The target was a muconolactone isomerase domain-containing protein from a Rhodospirillaceae bacterium.

Target sequence: MIYMIEAKIDYNLIDQEALPAILEAEWKISDELHASGRMLGIWRKANAKGVVAIWNMPDHDAVSDQIRAMPLYPYFSEVAVTPLVAHPRFPQYCEPPQDAD

Starting binder sequence: MERKLSPAELAFAFFMASKNGDDEIRENIAKVKRDGNFIYFYFEDGSIRFFNANYVARKYGKEGKEFVEAVLKEL

Predicted starting complex, target first:
């Protein structure tokens, strides 16, 4: 199932000395999610006030578990998870990529 | 149909209405949970909304504080 993840991060909660290590761990997990086909894309909002990601997960419990496992989780201020269905006119643009490996 | 909303569901509905009405979220709430500083709203359609309680209470002023207080009373 495809989920839109909208996350707001309160960077003021993060110790500046710890931030580089937290981000490195976060990016490593994001790379793994992408490589396994569980993350299809991630964008930073142009207003710099958060990120939008598209995840391919079995159900909302899997999404919730993964969010809680992210290194940035303690610093999220708000998160919205929205299940998506294919657009009825453009289903061919909505298909997740084939399993890579 | 008048499904009885829990106090936490009512608090969420009032908070979202004050931020310009999301009536579908109010009607869909399946479960509310707390995990540390986070309050989770799980919906019947598989969506989730979660909030850092301290952040919401600070950012959204009186409305945010009332929302957090109402939800924490139920949990």
């Amino acid at each position: 199932m495809i989920y839109m993840i909208e996350a707001k991060i309160d960077y003021n909660l993060i110790d500046q000395e710890a931030l580089p290590a937290i981000l490195e761990a976060e990016w490593k997990i994001s790379d793994e999610l992408h490589a396994s086909g569980r993350m299809l894309g991630i964008w930073r909002k142009a207003n710099a006030k958060g990120v939008v990601a598209i995840w391919n997960m079995p159900d909302h419990d899997a999404v919730s578990d993964q969010i809680r496992a992210m290194p940035l989780y303690p610093y999220f201020s708000e998160v919205a998870v929205t299940p998506l269905v294919a657009h009825p006119r453009f289903p061919q643009y909505c298909e997740p990529p084939q399993d890579a490996d | 149909m008048e499904r009885k909303l829990s106090p936490a569901e009512l608090a969420f509905a009032f908070f979202m209405a004050s931020k310009n009405g999301d009536d579908e979220i109010r009607e869909n709430i399946a479960k509310v949970k707390r995990d540390g500083n986070f309050i989770y709203f799980y919906f019947e359609d598989g969506s989730i909304r979660f909030f850092n309680a301290n952040y919401v209470a600070r950012k959204y002023g009186k409305e945010g504080k009332e929302f957090v207080e109402a939800v924490l009373k139920e949990l």

Every structure and binding effect you will meet here was computed, and none was measured.

## Design 1: N52H and Y55R

We began with the starting binder as our reference. Its N52, on the third strand, paired backbone to backbone with the target's S77, while Y55, on the second helix, lay against the target's D10, S77 and E78. Following N52H and Y55R, the binder was predicted to bind about as tightly as the reference, which stayed in place.

Histidine kept the pairing. Arginine formed a salt bridge with D10 and reached the target's L13 and the backbone from P74 to F76. So new contacts did not guarantee a gain, perhaps because ordering and desolvating a long, charged side chain has a cost.

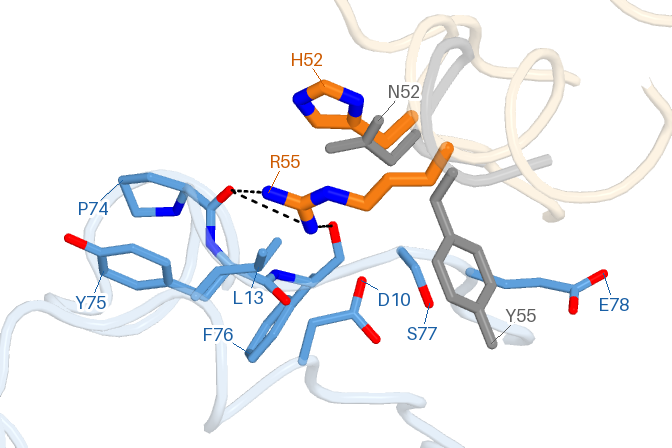
Binder substitutions Y55R and N52H near target D10, L13 and P74 through E78, with old side chains gray, new ones orange and target residues blue. Here and below, any dashes link polar atoms that lie close in one sampled model; some don't hold up in repeat predictions, and the text doesn't count them.

## Design 2: I48L and F50Y

Both positions sat on the third strand. I48 touched the target's H60 and V81, and F50 touched its I67, Y73 and V79. The I48L and F50Y variant lost predicted affinity and was set aside.

The backbone hydrogen bonds to V81 and V79 survived, but leucine lost H60 and tyrosine lost Y73. Either the altered branching or a hydroxyl in a largely nonpolar patch could have spoiled the fit.

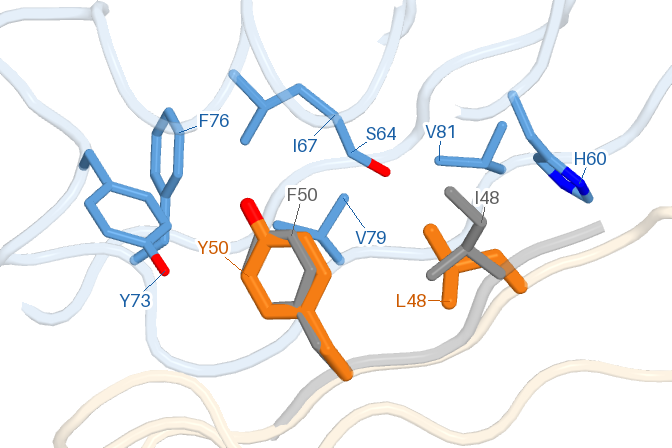
Binder substitutions F50Y and I48L, with target H60, I67, Y73, V79 and V81.

## Design 3: D35L

On the first strand, D35 made a salt bridge with the target's R68 and a hydrogen bond to its Y73. Computed affinity following D35L turned out essentially unchanged, and we kept the reference.

Leucine gave up both polar interactions and rested against R68 instead. Nonpolar contact with the arginine's long side chain may have made up the difference.

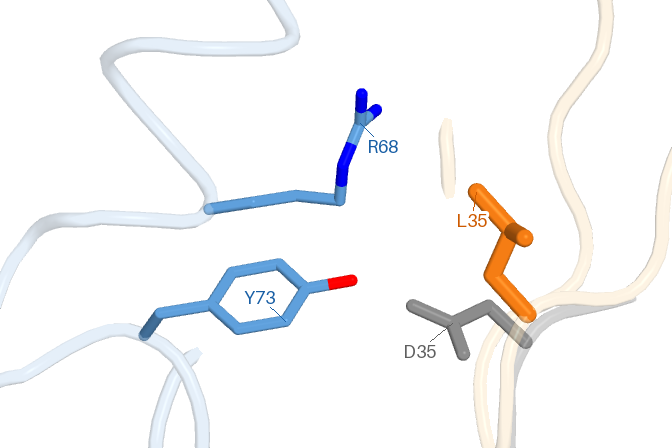
Binder substitution D35L, with target R68 and Y73.

## Design 4: N20L and E66K

Neither N20, on the first helix, nor E66, on the third, had a steady contact with the target. Together, N20L and E66K made a tighter binder in the prediction, and this became the reference.

Leucine only grazed the target's E78, and lysine made no lasting contact. Elsewhere, the binder's N52 gained hydrogen bonds to the backbone of target P74 and F76. The effect may have been indirect, and we could not credit either substitution alone.

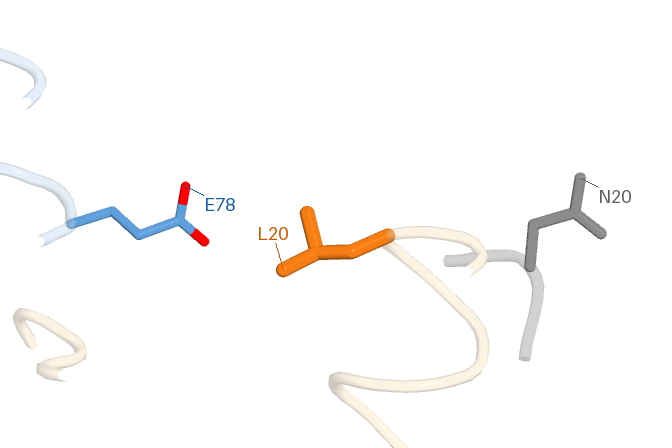
Binder substitution N20L near target E78, with the old binder overlaid on the new pose.

## Design 5: Y55S

In this reference, the ring of Y55 leaned on the target's D10 and S77. Following Y55S, the binder was expected to bind more tightly, so serine was carried forward.

It still touched S77 and now made a hydrogen bond to D10. A small hydroxyl-bearing side chain plausibly suited that carboxylate better than a bulky ring did.

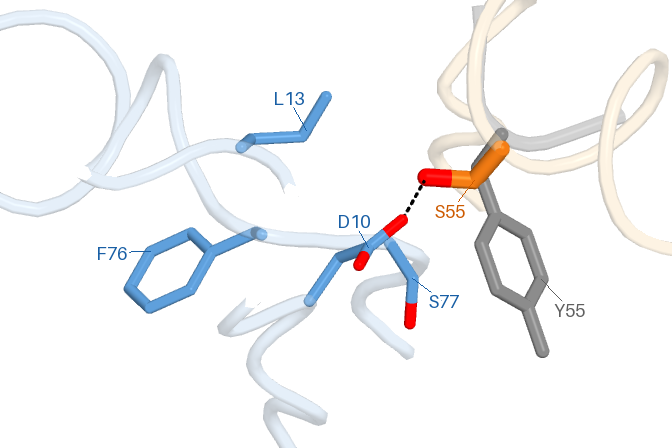
Binder substitution Y55S, with target D10, L13, F76 and S77.

## Design 6: F38K and R58K

F38, on the second strand, nestled against the target's Y73, P74 and F76. R58, on the second helix, formed a salt bridge with its D10. The F38K and R58K variant suffered a large loss of predicted affinity and was dropped.

No reliable bound arrangement emerged, so we had no new contacts to inspect. Putting a charge against a hydrophobic patch was a likely problem, although R58K may have contributed.

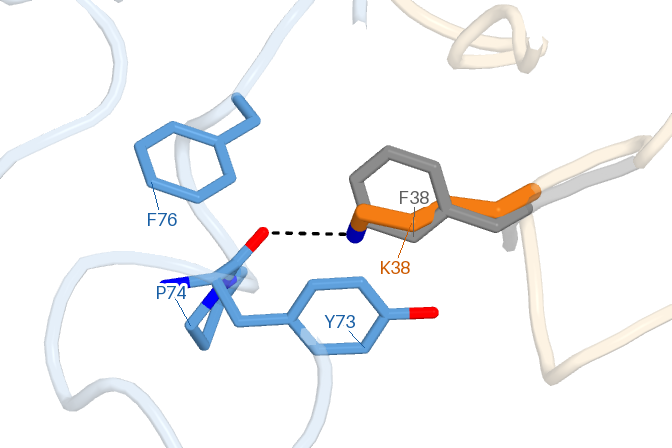
Binder substitution F38K, with target Y73, P74 and F76.

## Design 7: N52T

By now, N52 both paired with the target's S77 and hydrogen-bonded to the backbone of its P74 and F76. Predicted affinity following N52T turned out far lower, and asparagine stayed.

Again the complex could not be placed with confidence. Threonine is shorter and branches near the backbone, so it may have been unable to reach those partners. Histidine, tolerated earlier alongside Y55R, had more reach.

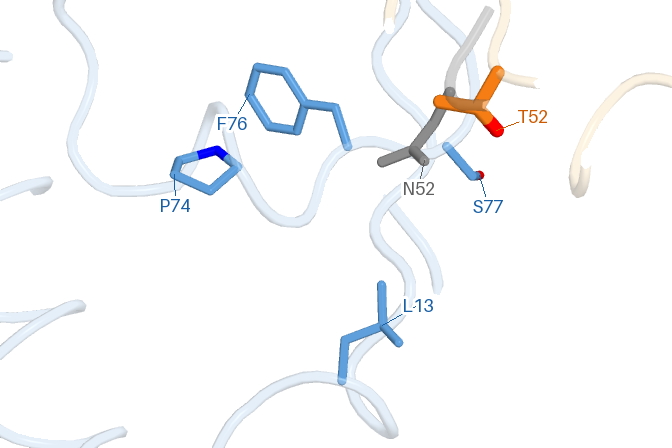
Binder substitution N52T, with target L13, P74, F76 and S77.

## Design 8: R49M and F50V

Back on the third strand, R49 lay over the target's A80, while F50 touched its S64, I67, Y73 and V79. R49M and F50V left the modelled binder neither tighter nor looser, so the reference held.

Methionine still covered A80. Valine kept only V79, including the backbone pairing, but the binder's Y40 picked up S64 and Y73. That neighbor may have compensated for the missing ring, or methionine may have offset a loss.

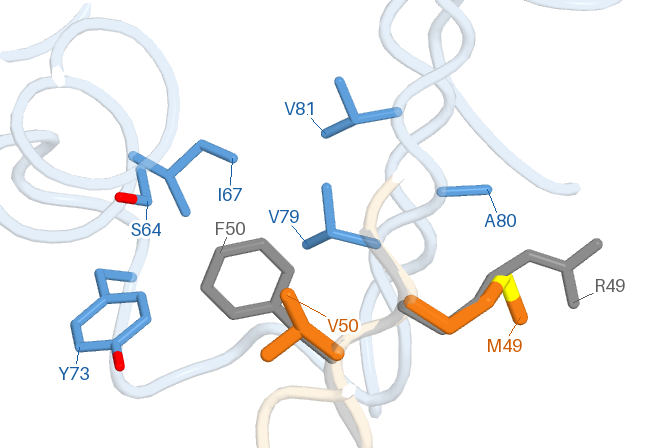
Binder substitutions F50V and R49M, with target S64, I67, Y73, V79, A80 and V81.

## Design 9: L20F and R58H

L20 only brushed the target's E78, whereas R58 held its salt bridge to the target's D10. Following L20F and R58H, the binder was predicted to bind far less tightly, and neither was kept.

Phenylalanine scarcely reached E78 either, and histidine had no stable partner. The binder's G46 also lost a backbone hydrogen bond to target H60. Histidine is shorter than arginine and mostly neutral, making the lost salt bridge a reasonable suspect, though it was not isolated.

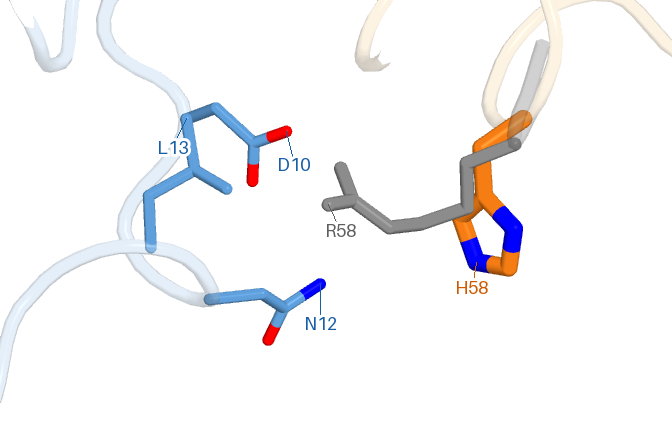
Binder substitution R58H, with target D10, N12 and L13.

## Design 10: F38M

Here we returned to F38 and its contacts with the target's Y73, P74 and F76. The F38M variant gained predicted affinity and became the reference.

Methionine retained only Y73, while the binder's L20 settled against target E78. A flexible, nonpolar side chain may have let the surfaces seat more comfortably, but the contacts alone did not explain the gain.

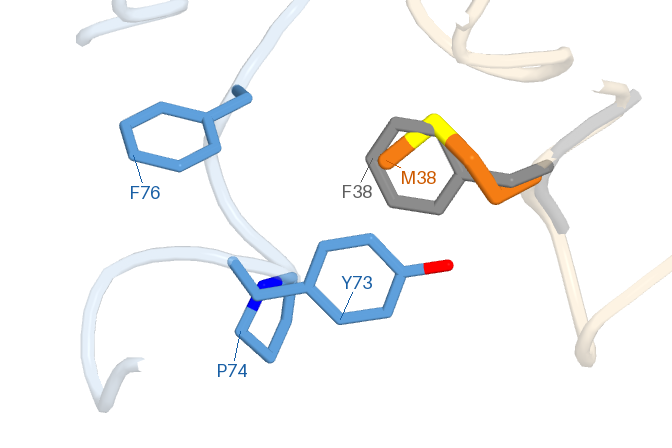
Binder substitution F38M, with target Y73, P74 and F76.

## Design 11: R49E and R58F

R49 covered the target's A80, and R58 engaged its D10 and N12. Computed affinity following R49E and R58F turned out much lower, and both arginines stayed.

There was no trustworthy model of this complex. Glutamate would have brought negative charge near the target's E78, and phenylalanine could not form a salt bridge with D10. Either might have been costly.

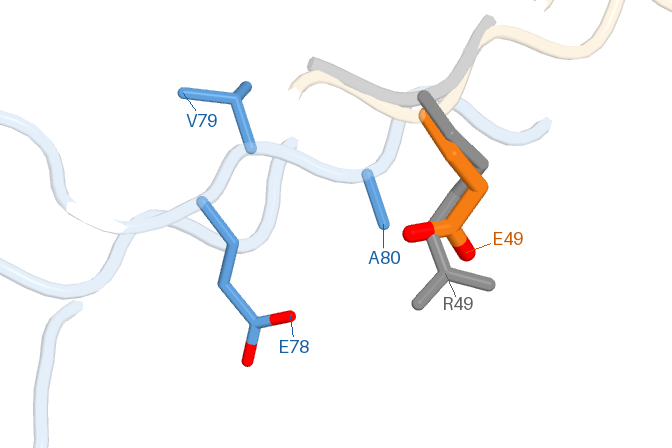
Binder substitution R49E, with target E78, V79 and A80.

## Design 12: S55F and R58K

On the second helix, S55 hydrogen-bonded to the target's D10 and touched S77, while R58 contacted D10 and N12. S55F and R58K made a looser binder in the prediction, and we retained the reference.

Lysine preserved the salt bridge but lost N12. Phenylalanine pressed against D10 and S77 without the hydrogen bond. This fitted the earlier preference for serine over a ring, although lysine could have shared the blame.

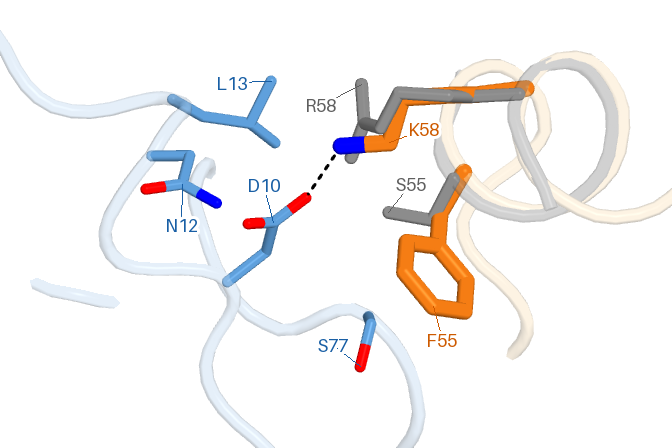
Binder substitutions S55F and R58K, with target D10, N12, L13 and S77.

## Design 13: F50W

The ring of F50 sat among the target's S64, I67, Y73 and V79. Following F50W, the binder was expected to bind less tightly, so phenylalanine stayed.

Tryptophan kept all those neighbors, reached the target's V81 and added a hydrogen bond to Y73. Yet binder L20 lost contact with target E78, and binder D35 fitted less closely against target R68. The larger ring may have nudged the rest of the interface apart.

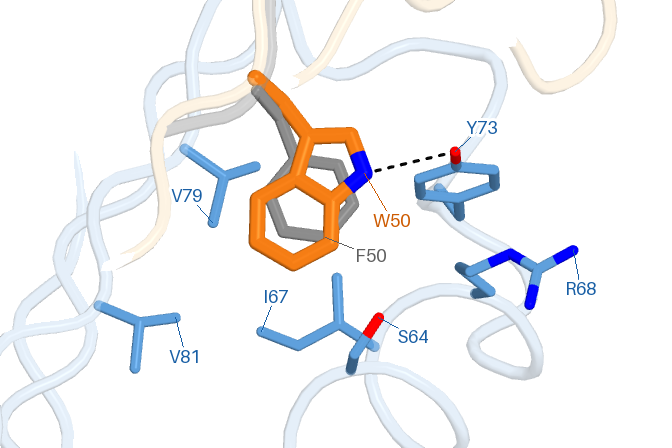
Binder substitution F50W, with target S64, I67, R68, Y73, V79 and V81.

## Design 14: F50T

Now take that same F50, with the same neighbors and its backbone pairing to the target's V79. The F50T variant lost predicted affinity and was not carried forward.

Only the backbone pairing remained at this position, and binder D35 lost its salt bridge to target R68. Valine, similar in size, had been tolerated alongside R49M, so threonine's polarity may have mattered more than its smallness.

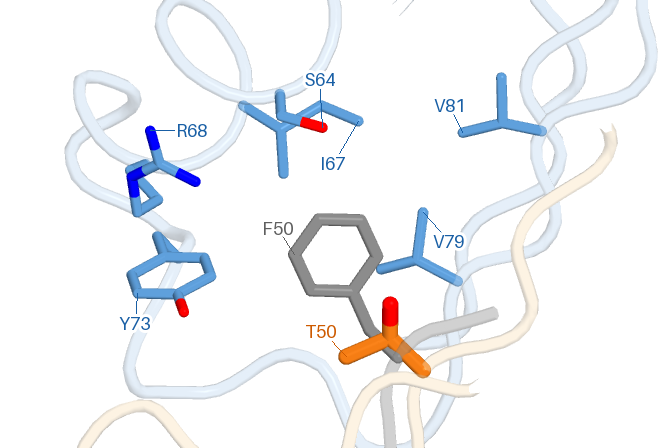
Binder substitution F50T, with target S64, I67, R68, Y73, V79 and V81.

## Design 15: L20K and I48E

L20 rested against the target's E78, and I48 against its H60 and V81. Modelled affinity following L20K and I48E turned out far lower, leaving the reference in place.

Lysine gained a salt bridge with E78 but approached the target's positively charged K8. Glutamate kept the old contacts and added hydrogen bonds to H60 and S64. Those bonds probably did not repay the repulsion, the partial burial of charge, or both.

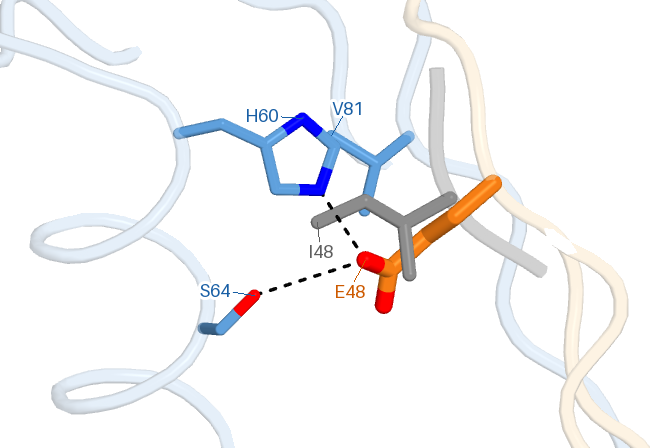
Binder substitution I48E, with target H60, S64 and V81.

## Design 16: D35Q

D35 fitted against the target's R68 and Y73, with a salt bridge to the first and a hydrogen bond to the second. D35Q made a looser binder by prediction, and aspartate stayed.

Glutamine managed only a hydrogen bond to R68. Since leucine had been tolerated in the starting binder, charge alone seemed an incomplete explanation. Glutamine apparently offered neither aspartate's ionic pairing nor leucine's nonpolar contact.

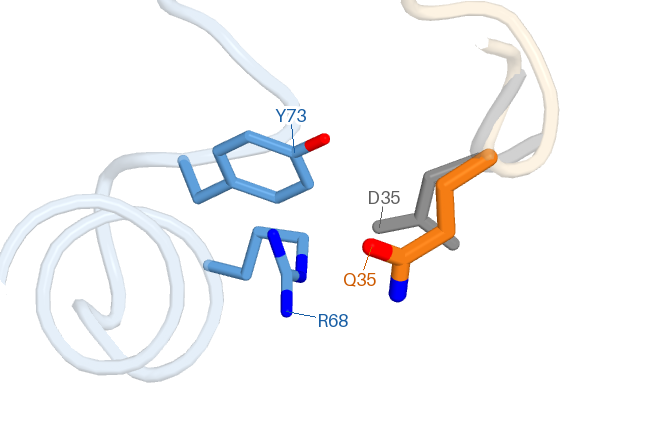
Binder substitution D35Q, with target R68 and Y73.

## Design 17: S47E

S47, on the third strand, made only glancing contact with the target's V81, T82 and P83. Following S47E, the binder was predicted to bind far less tightly, and serine stayed.

Glutamate was just as peripheral. Elsewhere, binder F51 replaced L20 against target E78. These contacts did not explain such a large loss, though extra negative charge might have been unwelcome on an acidic target.

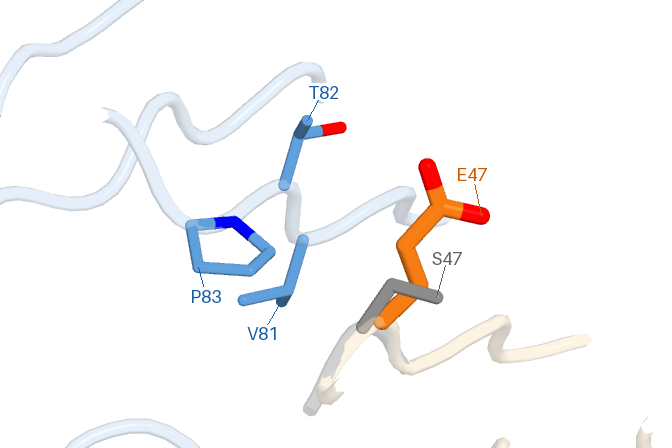
Binder substitution S47E, with target V81, T82 and P83.

## Design 18: E24S and Y40I

E24 sat in a loop with no steady target contact, and Y40, on the second strand, only skimmed the target's S64 and R68. The E24S and Y40I variant gained predicted affinity and became the reference.

Serine likewise had no lasting contact, and isoleucine lightly touched R68 and Y73. Binder M38 and Y42 gained contact with target F76 and S64, respectively, although binder K33 approached the like-charged R68. Better seating of the neighbors or removal of a negative charge could have helped; the two substitutions were never separated.

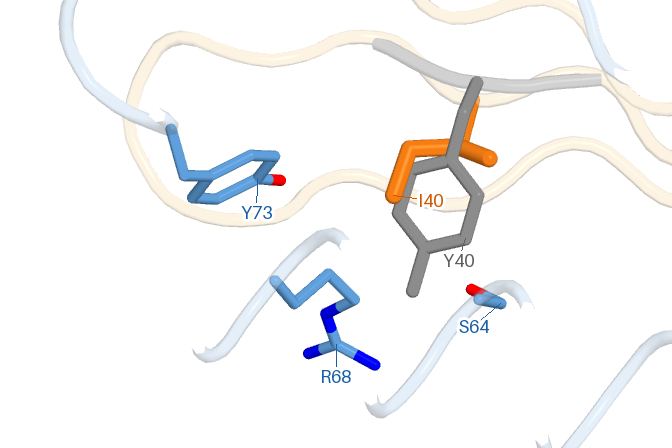
Binder substitution Y40I, with target S64, R68 and Y73.

## What the predictions favored

That last design was the best overall. It carried N20L, E24S, F38M, Y40I, Y55S and E66K, and was predicted to bind far more tightly than the starting binder.

Final binder sequence: MERKLSPAELAFAFFMASKLGDDSIRENIAKVKRDGNMIIFYFEDGSIRFFNANSVARKYGKEGKKFVEAVLKEL

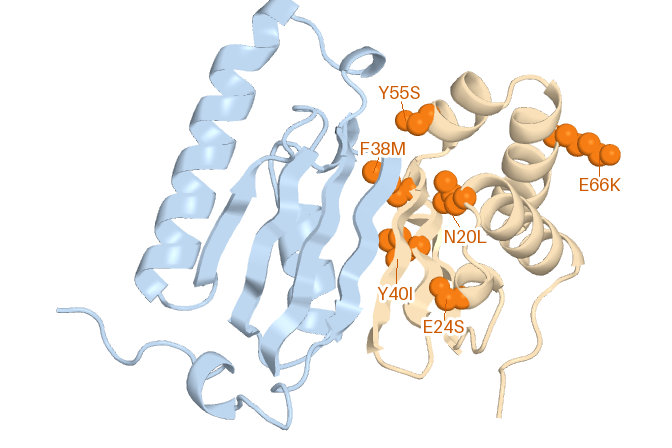
The whole final complex, with the target pale blue, the binder pale orange and side chains that differ from the start as orange spheres.

So what did this target want? The predictions favored a binder strand paired with the target's S77, V79 and V81. Along it, they favored isoleucine at 48 against H60 and V81, phenylalanine at 50 against I67 and Y73, and asparagine at 52 reaching the backbone of P74 and F76. Beside that strand, they favored flexible, nonpolar methionine at 38 against Y73 and F76, with Y42 retained at H60 and S64.

Around the edges, they favored small, polar serine at 55 and arginine at 58 facing the target's D10, though R58 was never changed alone. Aspartate at 35 suited the target's R68, with leucine a tolerated alternative. Leucine at 20 and isoleucine at 40 were supported only as members of pairs.

The predictions argued against tryptophan or threonine at 50, threonine at 52, glutamine at 35 and glutamate at 47. Less certainly, because those substitutions came in pairs, they also disfavored charge at 20, 38 or 48, tyrosine at 50 and glutamate at 49. Throughout, a side chain that suited its surroundings seemed to matter more than one that simply added contacts.